# Mutating a nanobody against a bacterial YbgC/FadM thioesterase

The starting design is a 122-residue nanobody (VHH) that sits against the strands of a bacterial YbgC/FadM family acyl-CoA thioesterase, mainly through CDR2 and CDR3.

Target sequence: MNDSNRQTHLFSAQVYYEDTDHSGVVYHANYLKFFERAREDIIGISKLSDMWHEQGIGFAVYKVSLGFHDGAVFGDLLDIKTTWEKQGDYRVVFFQEAWRPDATKPAVTCTLELVCLGPNKKLIPIPDLDFLI

Starting nanobody: QVQLQESGGGLVQAGGSLRLSCTTSGFTFPRGGVSWFRQAPGEEREFVGAILRSGRLRYYADSVKGRFTISRDNAKNTFYLQMNSLKTEDTAVYYCAAGGRITTNSKLYDYWGQGTQVTVSS

Folding the sequences together gives this model.
Amino acid sequence: MNDSNRQTHLFSAQVYYEDTDHSGVVYHANYLKFFERAREDIIGISKLSDMWHEQGIGFAVYKVSLGFHDGAVFGDLLDIKTTWEKQGDYRVVFFQEAWRPDATKPAVTCTLELVCLGPNKKLIPIPDLDFLI
Amino acid sequence: QVQLQESGGGLVQAGGSLRLSCTTSGFTFPRGGVSWFRQAPGEEREFVGAILRSGRLRYYADSVKGRFTISRDNAKNTFYLQMNSLKTEDTAVYYCAAGGRITTNSKLYDYWGQGTQVTVSS
Repeated sequence: MNDSNRQTHLFSAQVYYEDTDHSGVVYHANYLKFFERAREDIIGISKLSDMWHEQGIGFAVYKVSLGFHDGAVFGDLLDIKTTWEKQGDYRVVFFQEAWRPDATKPAVTCTLELVCLGPNKKLIPIPDLDFLI
Repeated sequence: QVQLQESGGGLVQAGGSLRLSCTTSGFTFPRGGVSWFRQAPGEEREFVGAILRSGRLRYYADSVKGRFTISRDNAKNTFYLQMNSLKTEDTAVYYCAAGGRITTNSKLYDYWGQGTQVTVSS
């Protein structure tokens, strides 16, 4: 599938000792945290904070799928590559990859669907946000 | 006030090299880093590559990977684009851009230089 018109966002995540498990590789669930930090950088932490505090609006993860192809280790500086598309009025689908230094393929791939919740936890349309234009 | 200024453009034969500079002022380095874009006549601005604020992460468009290198000099508030093995399709106005995020979408950058022309002749 050709997605040549999608935006790509670049982010780095340093693997620390606390991110690894007894096997010496990043514990698989911690990739979700790296991917979340990248998405927060895309949307903007101040924007997310303002949406919550001023309007009672926040994002929630609706669905996540992960593929694990290699294990990152303590000391790796991971490249997090993110693309996305808005699907209808109510979802943004993110495609995220975690890359080890000098790798020829991503260590972890992720597809994630975000939805937006307003006051009283009601589903609302995705707000107009600059990264979606 | 934030300012970016490119320099180092010019005419070069295919296979040659140029080094572009982007001097920044009016802020400490942008949180997200610095990106280089280029624009050929009649085309949209095209992402070339980026370096994150830390200086460790460098990312390049596939069309320039292996030929172009981005670096920085913190003491001079300057970023560099080293262009080797230049091709005629590299002919464009080259821009540096800064903002809080590093993306291939030129519309998400807050600050732009005025550009420097690179012309590659066969």

Every structure here is a prediction, and every outcome comes from scoring a modelled interface, with nothing measured. Numbering is sequential along each chain and follows no antibody scheme.

In CDR3, Ile102 and Thr104 pair backbones with target Leu10 and Thr8, while Thr103 lies against target His9. Arg101, Asn105 and Leu108 reach the neighbouring helix and loops. In CDR2, Arg56, Leu57 and Tyr59 rest on target Leu77, Asp79 and Leu10, respectively. CDR1 adds a salt bridge from Arg31 to target Asp41.

Each variant is built on the best design so far, which I call the template.

## Ser54Arg

Ser54, in CDR2, has no consistent contact with the target. With arginine there, the variant scores about level with the template. The longer side chain finds no steady partner either, which probably explains the tie, and the template stays.

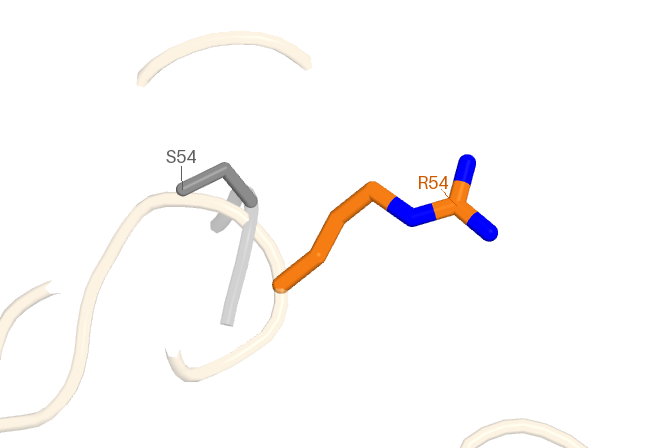
Ser54Arg, with the old side chain gray and the new one orange; target residues, blue in these close-ups, are too distant to appear here. Throughout, dashed lines are the polar contacts of just the one model drawn; the text counts only contacts that most of the models share.

## Thr103His and Thr104His

These CDR3 threonines lie along the target strand, Thr103 against His9 and Thr104 hydrogen-bonded to the Thr8 backbone. Replacing both with histidine scores far below the template, and the model cannot place the nanobody reliably. Two bulky rings may disrupt the strand pairing, though either mutation could be responsible.

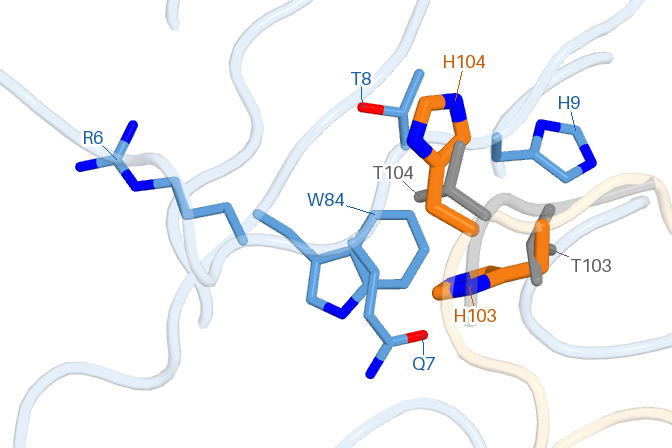
Thr103His and Thr104His overlaid on the template's pose, with target Arg6, Gln7, Thr8, His9 and Trp84.

## Arg101Val and Thr103Ala

Arg101 forms a salt bridge with target Asp130 and both touches target Ile42 and hydrogen-bonds to its backbone. Thr103 meets target His9. By the model, this variant is far less likely to bind, and its pose is uncertain. Valine cannot supply arginine's polar interactions, a plausible cause, but trimming Thr103 may also cost something.

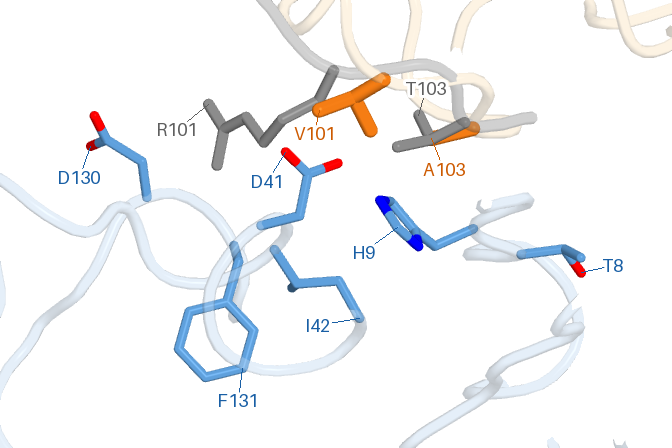
Arg101Val and Thr103Ala, with target Thr8, His9, Asp41, Ile42, Asp130 and Phe131.

## Ser54Arg and Ile102Val

Ser54 has no steady partner, whereas Ile102 meets target Leu10 through backbone pairing and packing. The double mutant scores above the template and replaces it.

Val102 keeps both interactions, and Arg54 now hydrogen-bonds to target Gln14 and lies on target Leu77. Binder Arg56 leaves Leu77 for target Pro101 and a salt bridge with target Asp102, while binder Leu52 gains contact with Leu10. Since Ser54Arg alone makes little difference, the smaller valine may let CDR2 settle differently. Whether it would help without Arg54 is untested.

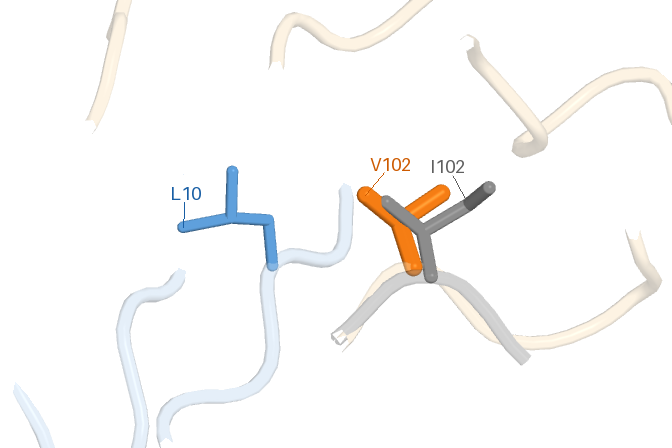
Ile102Val beside target Leu10.

## Arg31Asn

In the current template, Arg31 of CDR1 leans on target Phe11. Asparagine makes binding more likely, by the model, and is carried forward. Asn31 still touches Phe11, while binder Arg56 loses its contact with target Pro101. A compact, neutral side chain may be easier to accommodate here, but the contacts do not explain the gain.

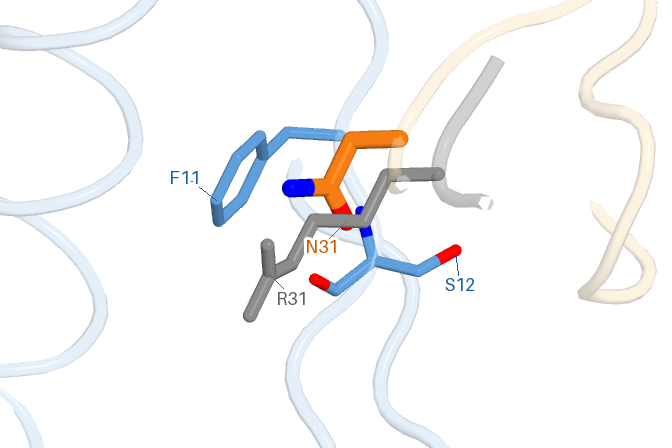
Arg31Asn with target Phe11 and Ser12.

## Gly55His

Gly55, in CDR2, only grazes target Leu77 and Asp79. The histidine variant scores far below the template. His55 finds no lasting partner, and its neighbours suffer: Arg56 loses a backbone hydrogen bond with target Asp79 and its salt bridge to target Asp102, and Leu57 comes off target Leu10. Glycine probably allows a loop shape that histidine cannot easily adopt.

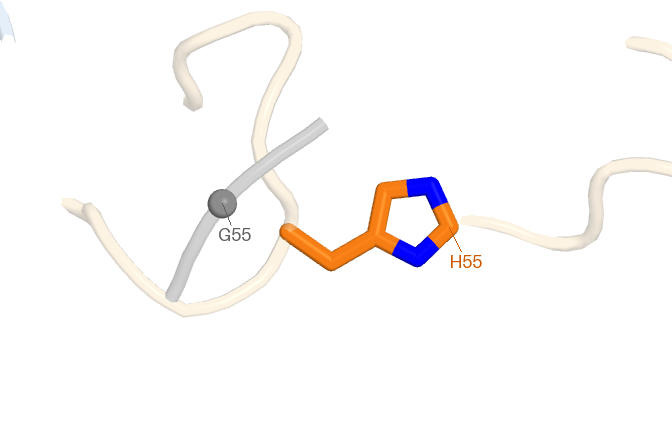
Gly55His, with the old binder overlaid on the new pose and no target residue near enough to draw.

## Tyr59Gln

Tyr59, in CDR2, hydrogen-bonds to target Thr8 and rests against both Thr8 and Leu10. The glutamine variant scores above the template and takes over. Gln59 still touches Thr8 and now hydrogen-bonds to target Lys81, while binder Leu57 gains contact with target Trp99. A slimmer, flexible amide seems to suit these polar neighbours better than the ring does.

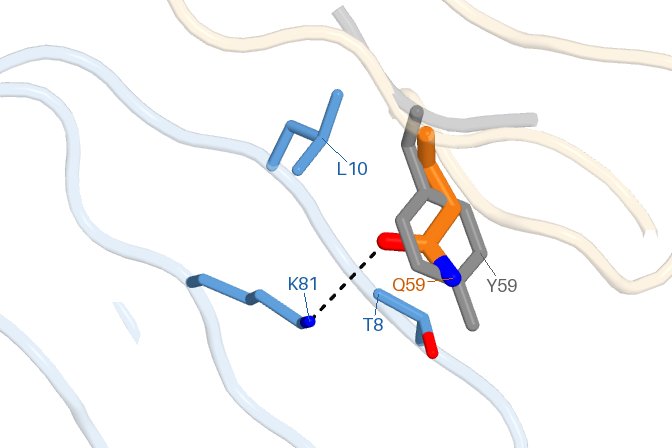
Tyr59Gln with target Thr8, Leu10 and Lys81.

## Gly100Ser

Gly100, in CDR3, just brushes target Asp41. Serine leaves the predicted likelihood of binding about unchanged, so the template keeps glycine. Ser100 makes the same marginal contact, suggesting that a small side chain fits but has little to do.

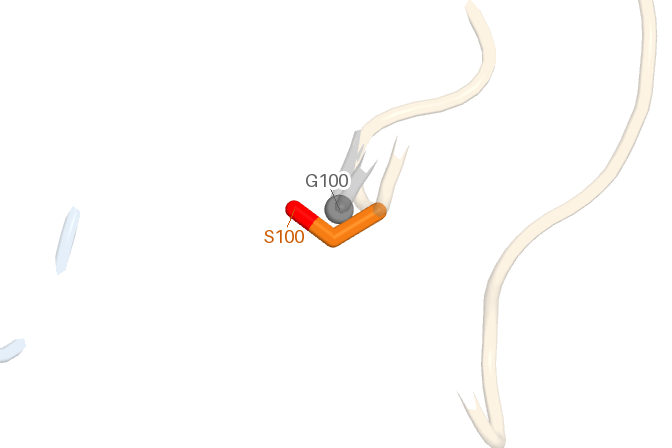
Gly100Ser, with no target residue close enough to show.

## Thr103Ile

Thr103 touches target His9 from between the two strand-pairing residues of CDR3. Isoleucine alone drops the variant far below the template, with no dependable pose. Both side chains are beta-branched, so the likely problem is the lost hydroxyl or the added bulk. This position could also have contributed to the losses in both earlier variants that changed it.

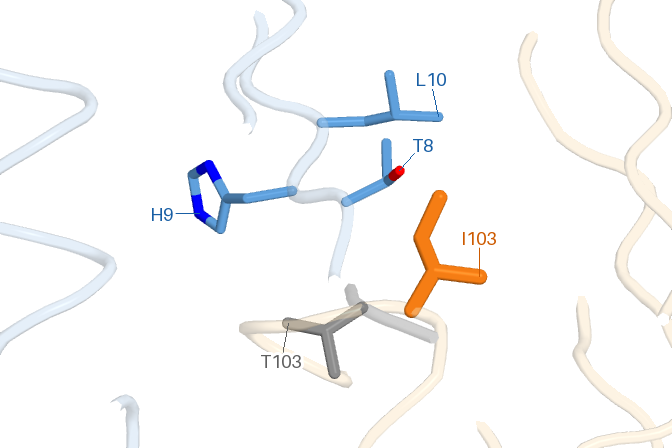
Thr103Ile with target Thr8, His9 and Leu10.

## Asn105Val and Leu108Pro

Further along CDR3, Asn105 touches and hydrogen-bonds to target Gln7, and Leu108 lies against target Asp130. The model rates this pair far less likely to bind and settles on no clear placement. Proline removes a backbone NH and restricts the chain, so it may distort the loop, but its effect cannot be separated from the valine's.

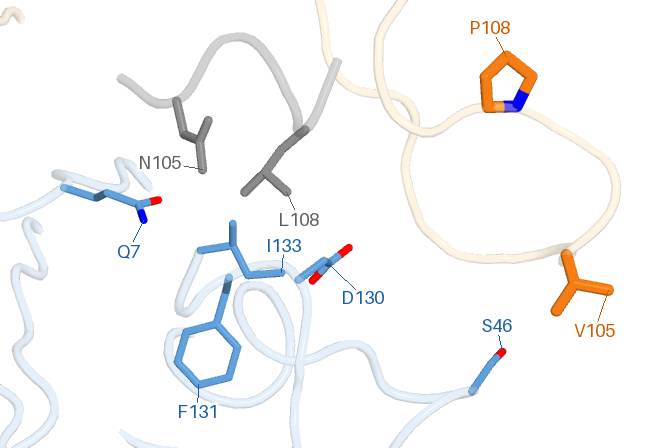
Asn105Val and Leu108Pro overlaid on the template's pose, with target Gln7, Ser46, Asp130, Phe131 and Ile133.

## Arg53Trp and Asn105Ile

Arg53, in CDR2, has no regular target partner, and Asn105 engages target Gln7. Together the mutations score above the template, and both are kept.

Ile105 gives up the hydrogen bond but stays against Gln7 and reaches target Phe131 and Ile133. Binder Thr104 now hydrogen-bonds to Gln7 instead. Covering a hydrophobic patch while the glutamine keeps a polar partner is an attractive explanation. Trp53 makes no steady target contact, though an indirect contribution remains possible.

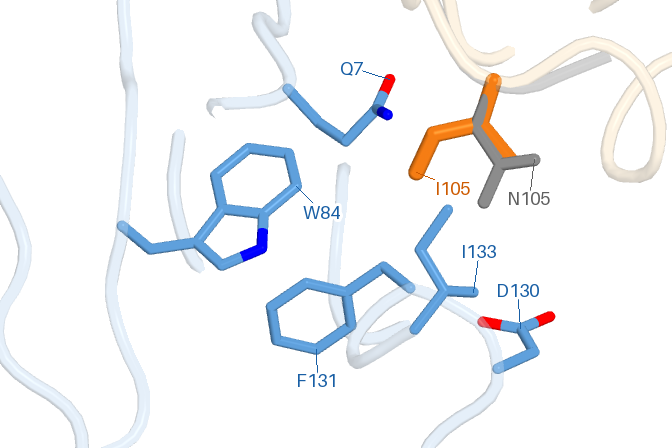
Asn105Ile with target Gln7, Trp84, Asp130, Phe131 and Ile133.

## Gly100Ser with Trp53 and Ile105 present

In this template, Gly100 still sits at the fringe of target Asp41. The serine variant scores roughly the same and is not adopted. Its contact remains faint, so the intervening mutations appear to create no new role for it.

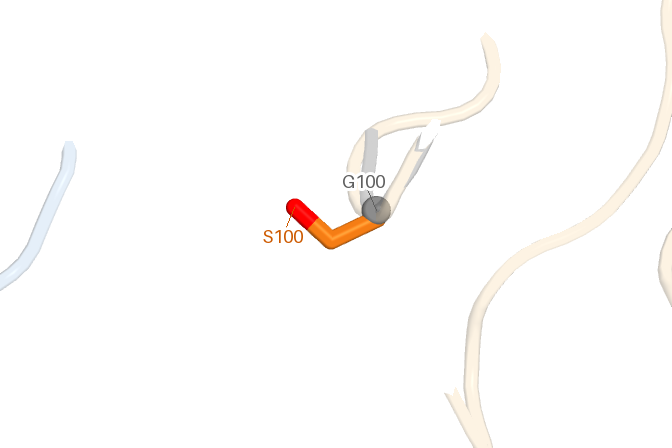
Gly100Ser, with no target residue within drawing distance.

## Leu52Asn

Leu52, in CDR2, nestles against target Leu10 and Phe11. With asparagine, binding is far less likely by the model, which yields no trustworthy pose. The two side chains are fairly close in size, pointing to polarity as the cause: an amide is costly to bury against hydrophobic groups.

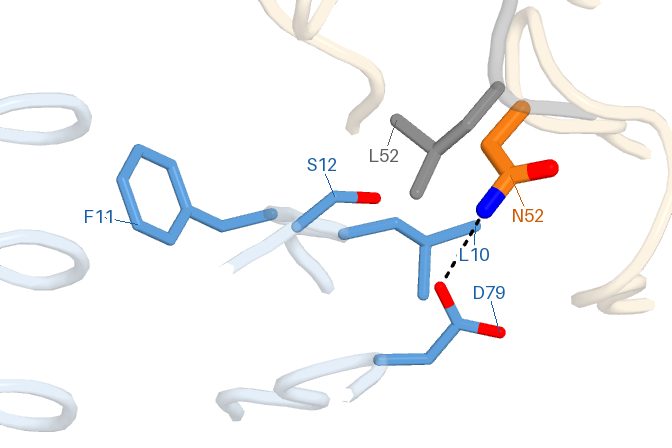
Leu52Asn with target Leu10, Phe11, Ser12 and Asp79.

## Ile105Leu

Ile105 spans target Gln7, Phe131 and Ile133. Its isomer leucine scores below the template. Leu105 retains the first two contacts but misses Ile133, suggesting that side-chain shape matters here as well as hydrophobicity.

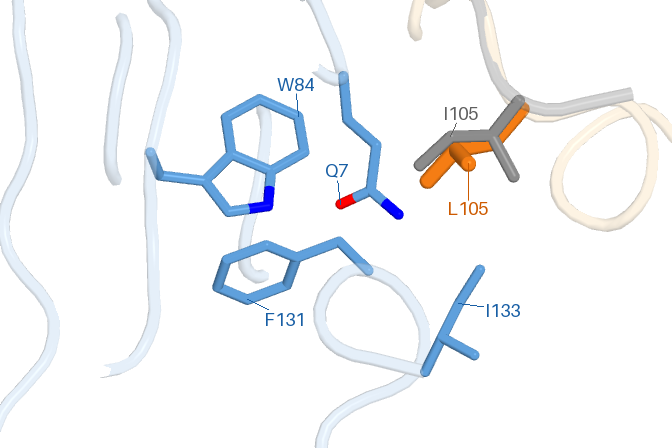
Ile105Leu with target Gln7, Trp84, Phe131 and Ile133.

## Val102Met and Lys107Phe

In CDR3, Val102 pairs with target Leu10, while Lys107 only skims target Asp130 and Ile133. This variant scores far below the template and cannot be positioned with confidence. Methionine may crowd the paired strands, or phenylalanine may upset the loop beside the acidic Asp130. The variant does not distinguish these possibilities.

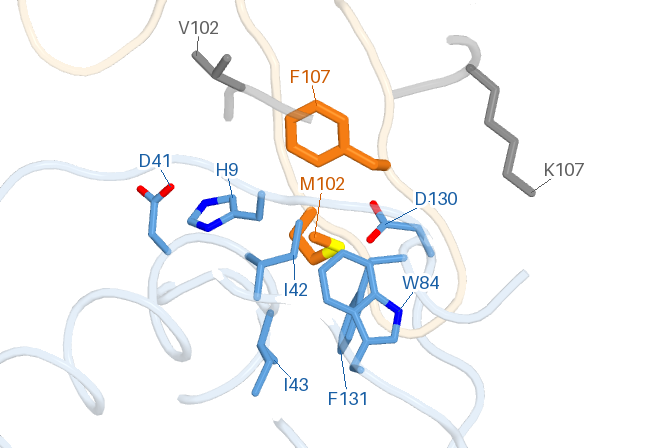
Val102Met and Lys107Phe overlaid on the template's pose, with target His9, Asp41, Ile42, Ile43, Trp84, Asp130 and Phe131.

## What this target wants from a binder

The best design in the series carries Arg31Asn, Arg53Trp, Ser54Arg, Tyr59Gln, Ile102Val and Asn105Ile. It scores far above the start, and its interface is predicted with confidence.

Final nanobody: QVQLQESGGGLVQAGGSLRLSCTTSGFTFPNGGVSWFRQAPGEEREFVGAILWRGRLRQYADSVKGRFTISRDNAKNTFYLQMNSLKTEDTAVYYCAAGGRVTTISKLYDYWGQGTQVTVSS

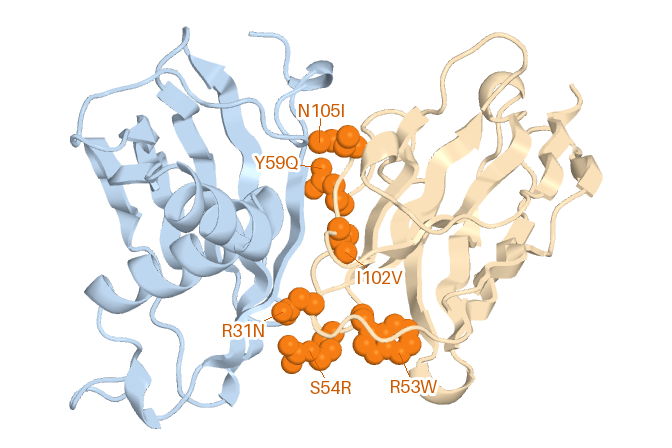
The final complex, with the target pale blue, the binder pale orange and side chains that differ from the start as orange spheres.

The predictions favor a CDR3 that pairs with the target strand from Thr8 to Leu10 through compact, beta-branched residues: Val102, Thr103 and Thr104. On one side, Arg101 links the target's Ile42 backbone and Asp130. On the other, Ile105 covers target Phe131 and Ile133, fitting better than leucine, and Leu108 lies on target Asp130 and Phe131.

In CDR2, they favor hydrophobic Leu52 against target Leu10 and Phe11, glycine at 55, and glutamine at 59 to reach target Lys81. Arg54 meets target Ser12 and Leu77, Arg56 pairs with target Asp102, and Leu57 rests on target Asp79, Lys81 and Trp99. In CDR1, asparagine is preferred to arginine at 31, while position 100 in CDR3 accepts glycine or serine about equally.

The clearest things to avoid, by the model, are a polar amide at 52, a bulky replacement for Gly55 and isoleucine at 103. Losing Arg101, enlarging 102 or 104, and introducing Phe107 or Pro108 also look risky, though that evidence comes only from paired mutations.